A binder for this site has to cover exposed aromatic rings on the target's helices while also accommodating the polar and charged groups around them, which are costly to strip of water. The target is a Chitinophaga protein containing an alkyl hydroperoxide reductase subunit C/thiol specific antioxidant domain, and the binder is a helical minibinder of 94 residues. All structures and binding effects described here are predictions, and none has been measured.

Target sequence: MSNNINRYADFFPEYELEYVKKSFKDRTPVSPLHAGDRLPSFNINRKNIIATSDILKSVNGVQPVEQLLDRPLVLVFHSIHWNGYGEKLLEDLKDIYADIRVMGGQLLLVTAEEKKYFDYATASLQLPFASIWDQQFQIARKAGNYSPSDPIWDRLSGVNEDVPTPAVYVLTPSLKIAYSSVDLYMEQSLNKRDVLSAVYDASHQDSHGIAI

Starting binder sequence: SEEKARRMKEFLESVLEQIIELMKQGMREARSPAERRTYEAILNIATTLLIYVKAADTLEELQEFMAKLHQIVELVRENAENPRVRELLREIVR

Backbone model:
Amino acid sequence: MSNNINRYADFFPEYELEYVKKSFKDRTPVSPLHAGDRLPSFNINRKNIIATSDILKSVNGVQPVEQLLDRPLVLVFHSIHWNGYGEKLLEDLKDIYADIRVMGGQLLLVTAEEKKYFDYATASLQLPFASIWDQQFQIARKAGNYSPSDPIWDRLSGVNEDVPTPAVYVLTPSLKIAYSSVDLYMEQSLNKRDVLSAVYDASHQDSHGIAI
Amino acid sequence: SEEKARRMKEFLESVLEQIIELMKQGMREARSPAERRTYEAILNIATTLLIYVKAADTLEELQEFMAKLHQIVELVRENAENPRVRELLREIVR
């Protein structure tokens, strides 16, 4: 029994373990969108919904996001691979979620992980807001905070998986970016006051006439 | 099969938990801010992989995570300056 311990060598003797370094012939750096820009439309696929709340209550199959918006949207990117930064972000969002709704907004979390890993990592947080899996980073690519030829690990030593750069947006229903915070080096905290202020302002200057 | 997956999962969890504790010890004993940051970076990577391992339920997932564990072990070997950390790693991966 004691000689039946799992040794490290028992699991690797049959494999030649190689670090596969992918070469990108064309390099496109991340080019995040900022306040004043318009986010390209993206689809929400029911199959990628992790948690239903707010915006996602009535999603049927595949729908363009703007068909679900009648008020400002706080759009937040997330990854488990951000570790403590990601955990702090989720806690901060939970802390202000009710205020976001009072200010006239909604919230959608776009996470890099599929449901089972996300649910395991966040089970103790009891998050109240909608979340979706950004399969193949389609939404992050449109926001400009992910590029396969500019992986995040080139900028950060504690993140060794190719996941999107942290970003928080406040969108009008027409997808105009009223507020942006892009944190290339994971050095910032969520600016709760600025997010809430942007939601309030967008709700009181919504798509009618001025949001061009 | 299922027994191989269960054995592999238990192994991954055990080694990752030991590496996490080793990196915490390395941070406490670090002789420079740069050394401390190195252990902290590896701690973060190992902690994240442990989340995936705990949530995994297929042999295919676990085999992928075995390769990632090996990469973490090599990161420690390549970057740990503290001889005690290096010695303890050898015991973990014996």

The first step is Lys54Gly, in the binder's second helix, where the lysine rests against target Tyr120. Swapped into the starting design, this mutation is predicted to impair binding. Glycine hardly reaches the ring, and the binder shifts on the target. Lost packing and glycine's poor fit in helices may both contribute.

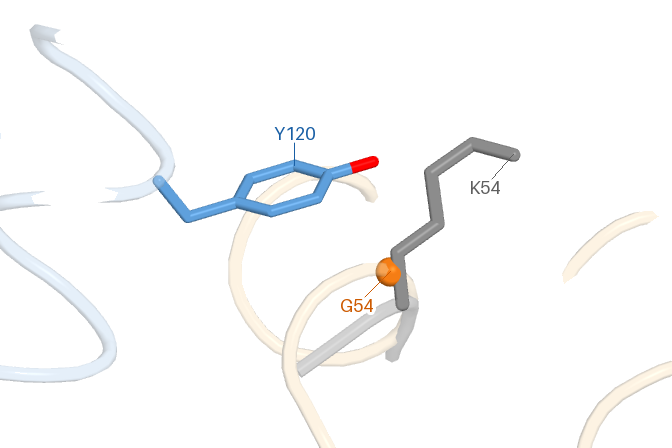
Lys54Gly beside target Tyr120, with the old side chain in gray, the new residue in orange and the target in blue. The close-ups each come from a single predicted structure, whose polar contacts are dashed; the discussion ignores those that don't recur across predictions.

The next step pairs Thr47Gln with Tyr52Val in the same helix. Binder Thr47 has no lasting target contact, while Tyr52 hydrogen-bonds to target His81 and lies against both it and target Tyr117. Predicted binding deteriorates sharply, and no reliable bound arrangement emerges. Losing the ring is a plausible cause, although the two mutations cannot be separated here.

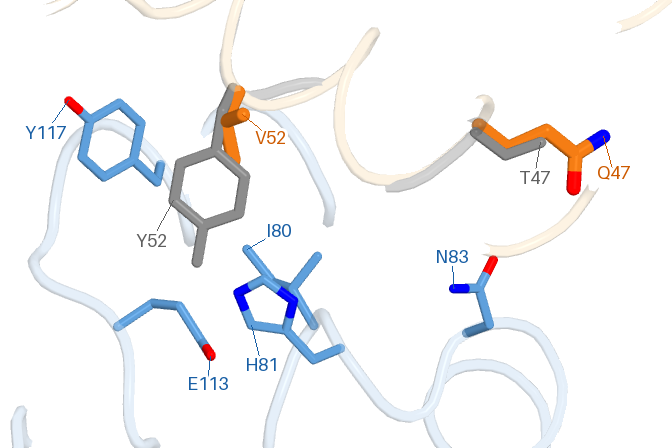
Tyr52Val and Thr47Gln laid onto the earlier pose, with target Ile80, His81, Asn83, Glu113 and Tyr117.

Asn44Thr changes a second-helix residue that sits against target Asn83. Modelled binding seems far weaker than for the best design so far, and the variant cannot be placed with confidence. Threonine branches close to the backbone, which may suit neither the helix nor the fit against the target's amide.

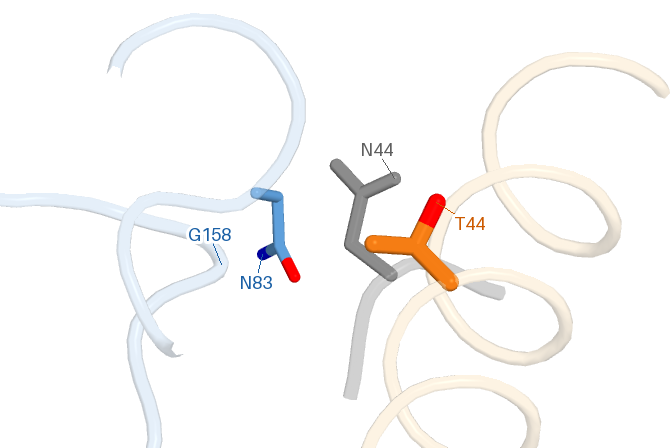
Asn44Thr with target Asn83 and Gly158.

In the third helix, Met66Glu puts a charge where methionine touches target Phe11 and Phe12. The computed effect on binding is neutral. Glutamate finds no regular partner, the binder shifts, and its His70 leaves target Phe12. The contacts do not explain why this costs so little, and the mutation is not kept.

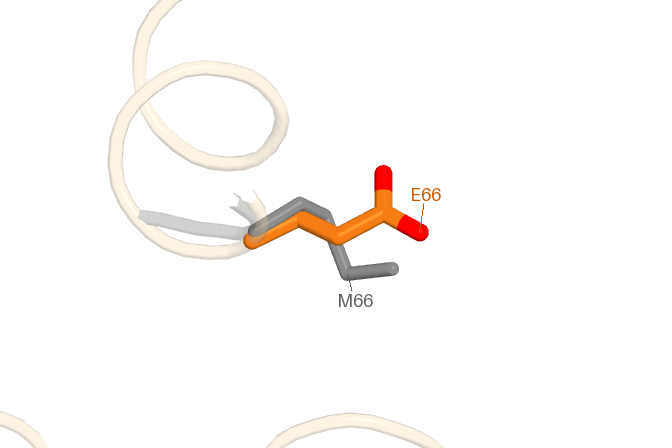
Met66Glu, with the old binder laid onto the new pose and no target residue close enough to draw.

Ile45Lys alters a second-helix residue that lies on Gly158 and Asn160 of a target loop. The predicted result is a loss of binding relative to the best design so far. Lysine still meets Asn160 but leaves Gly158, and binder Ala41 parts from target Ser157. A compact nonpolar side chain probably covers the backbone exposed at the glycine better.

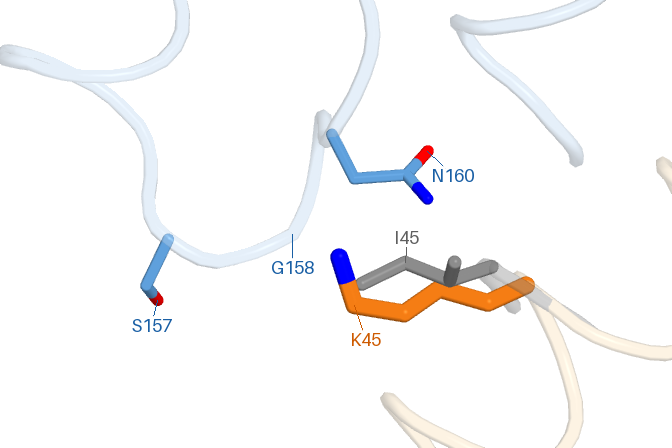
Ile45Lys with target Ser157, Gly158 and Asn160.

Ala55Arg and Phe65Arg come together, in the second and third helices. Both original residues touch target Tyr117, and the alanine also meets target Tyr120. The pair is predicted to impair binding severely, leaving no trustworthy placement of the binder. Two long, charged side chains may disrupt close packing around the tyrosines, but neither can be blamed individually.

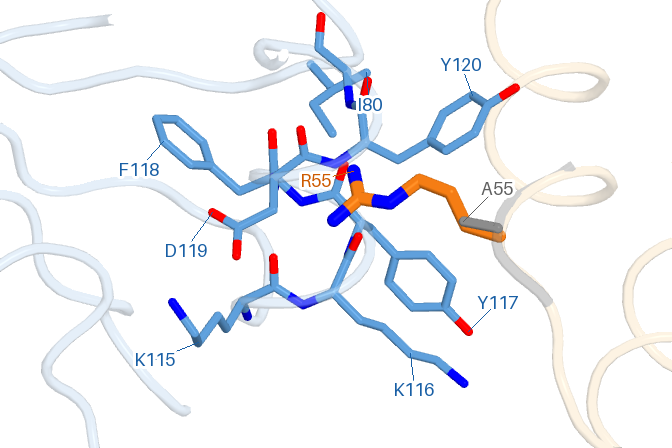
Ala55Arg laid onto the earlier pose, with target residues including Lys116, Tyr117, Tyr120 and Ala121.

Thr47Ser removes a methyl group from a second-helix residue with no persistent target partner. Modelled binding remains comparable. Serine makes no lasting contact either, so the methyl group appears dispensable. The starting design is still the best design so far.

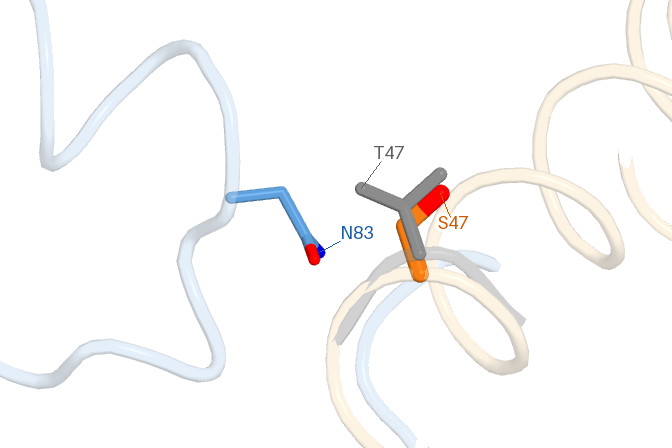
Thr47Ser near target Asn83.

Leu75Gln replaces a third-helix leucine that has no steady hold on the target. Predicted binding seems stronger than for the best design so far, and the mutation is carried forward. Glutamine only brushes target Asn160. An amide may suit this polar neighbor better than a hydrocarbon does, though so faint a contact is an incomplete explanation.

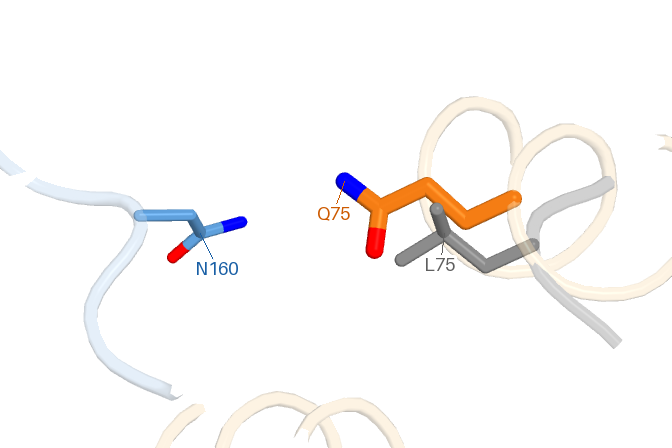
Leu75Gln with target Asn160.

In the first helix, Ser14Thr enlarges a residue without regular target contact. The expected effect on binding is neutral, and serine stays. Threonine does reach target Ile5, a reminder that an added contact need not bring a predicted gain.

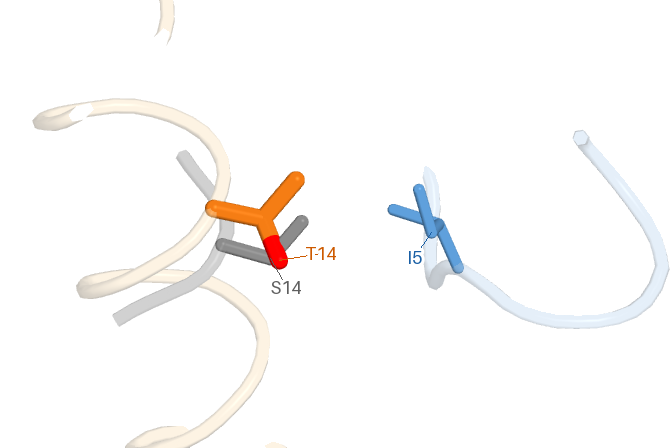
Ser14Thr with target Ile5.

Ile45Lys is now tried in the binder carrying Gln75, where isoleucine still covers target Gly158 and Asn160. The computed result is a large loss of binding. Lysine again keeps only Asn160, and this time binder Leu69 loses contact with target Tyr8. Uncovering the glycine is a likely cause in both backgrounds, although the size of the penalty differs.

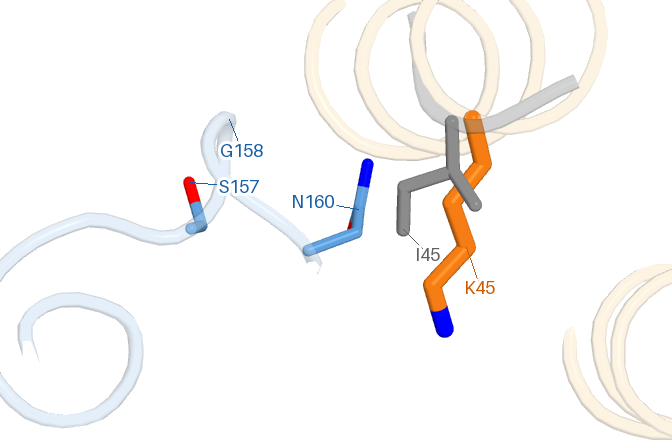
Ile45Lys beside target Ser157, Gly158 and Asn160.

Ile45Ser puts a small polar residue in place of that same isoleucine over target Gly158 and Asn160. Swapped into the best design so far, it impairs predicted binding. Serine hydrogen-bonds to Asn160 but gives up the packing on the loop, while binder Tyr52 gains contact with target Ile80. Together with the lysine results, this suggests that polar contact cannot replace nonpolar coverage here.

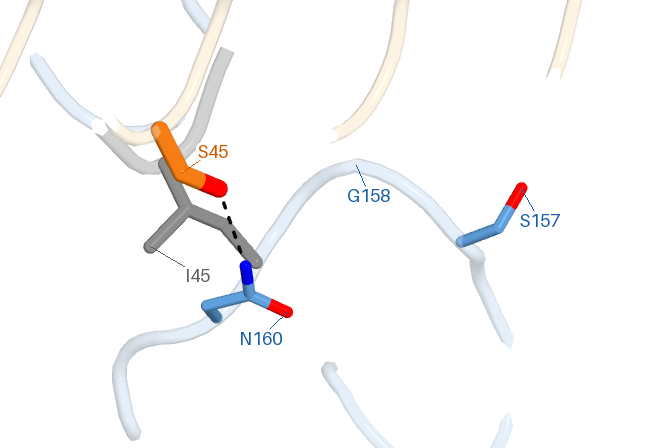
Ile45Ser with target Ser157, Gly158 and Asn160.

Glu21Asn removes a charge from a first-helix position that does not regularly engage the target. Computed binding remains comparable, probably because asparagine does not engage it either. Glutamate is retained.

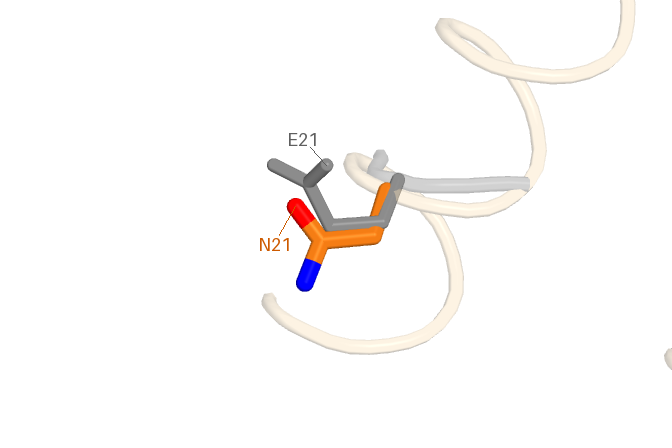
Glu21Asn, with no target residue close enough to draw.

Tyr52Phe removes the hydroxyl from the binder tyrosine that hydrogen-bonds to target His81 and packs with it and target Tyr117. Modelled binding seems stronger than for the best design so far, and the mutation joins Leu75Gln. Phenylalanine keeps both packing partners and adds target Ile80 and Glu113. Elsewhere, binder Lys68 gains packing against target Glu161, while binder Thr48 loses its hydrogen bond to target Asn83. The ring may settle more fully without its hydroxyl, a reading consistent with the large predicted loss in the earlier pair that put valine here.

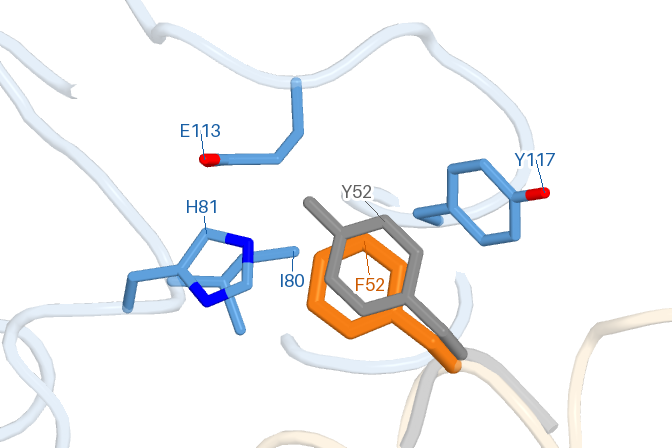
Tyr52Phe with target Ile80, His81, Glu113 and Tyr117.

The following step combines Lys54Gly with Phe65Leu, changing residues that lean on target Tyr120 and Tyr117, respectively. The predicted effect on binding is negative. Glycine only grazes Tyr120, and leucine holds no steady contact. Binder Ile51 and His70 gain packing on target Tyr120 and Tyr8, but binder Met8 and Lys68 lose theirs on target Phe11 and Glu161. Since Lys54Gly was already unfavorable alone, the cost of Phe65Leu remains uncertain.

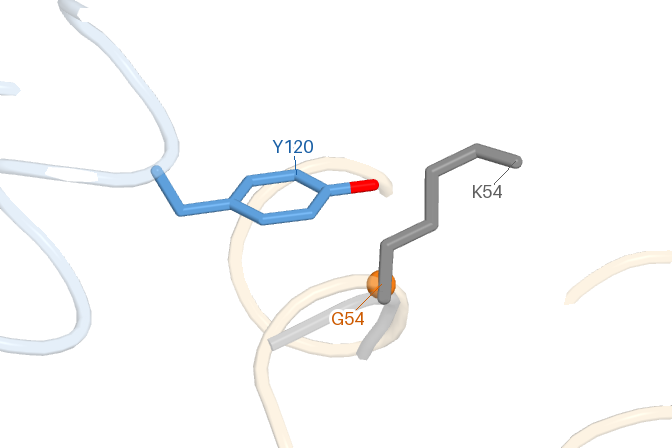
Lys54Gly with target Tyr120.

Gln71Ile and Asn79Lys both fall in the third helix, where the glutamine just skims target Asn160 and the asparagine has no lasting target partner. The predicted result is a gain in binding over the best design so far, and both are carried forward. Binder Ile71 now rests on target Tyr19 and binder Ile51 reaches target Tyr120, while the new lysine finds no steady contact. Nonpolar packing against Tyr19 is a plausible contributor, but neither mutation is tested alone.

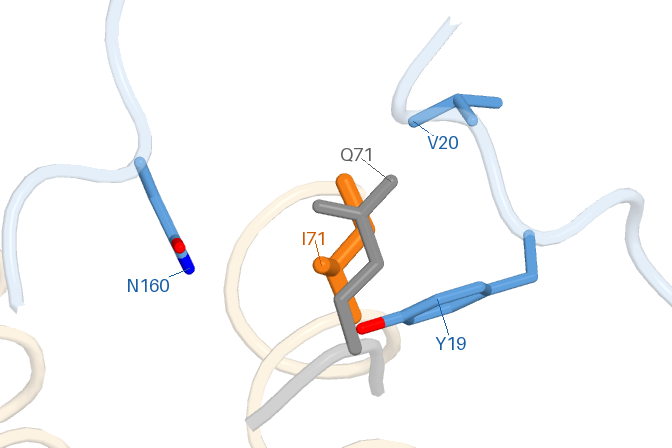
Gln71Ile with target Tyr19, Val20 and Asn160.

Glu13Ile exchanges a first-helix glutamate, which has no persistent target contact, for a nonpolar residue. The change leaves predicted binding about the same and is not kept. Isoleucine likewise finds nothing to hold on the target, which probably explains the indifference.

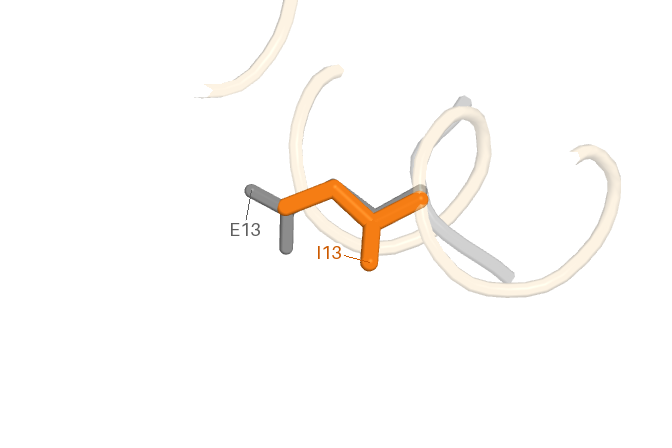
Glu13Ile, with no target residue near enough to show.

The best design overall carries Tyr52Phe, Gln71Ile, Leu75Gln and Asn79Lys. It is predicted to bind far better than the starting design, and its interface is modelled with confidence.

Final binder sequence: SEEKARRMKEFLESVLEQIIELMKQGMREARSPAERRTYEAILNIATTLLIFVKAADTLEELQEFMAKLHIIVEQVREKAENPRVRELLREIVR

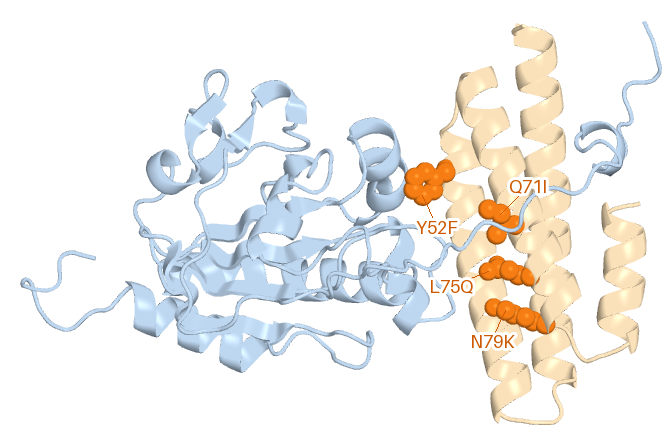
The final complex, with the target in pale blue, the binder in pale orange and the side chains that differ from the start as orange spheres.

The predictions favor a binder that covers this target's rings with well-fitted, mostly nonpolar side chains, chiefly from its second and third helices. Binder position 52 does best with phenylalanine, set among target Ile80, His81, Glu113 and Tyr117. Binder Ile51, Lys54, Ala55 and Phe65 cover the patch formed by target Tyr117 and Tyr120, and binder Ile71, introduced together with Lys79, meets target Tyr19. Binder Phe11, Leu69, His70, Val73 and Val93 gather around target Tyr8, though no step tests them.

At the target's loops, the predictions favor a binder with isoleucine at 45 over target Gly158, asparagine at 44 against target Asn83, and glutamine at 75, which hydrogen-bonds to target Asn160 in the final model. Untested salt bridges join binder Asp57 and Glu61 to target Lys116, and binder Lys68 to target Glu161. The single changes tried at binder positions 13, 14, 21, 47 and 66 make little predicted difference. The predictions argue against glycine at 54, threonine at 44, lysine or serine at 45, and the pairs Thr47Gln with Tyr52Val and Ala55Arg with Phe65Arg.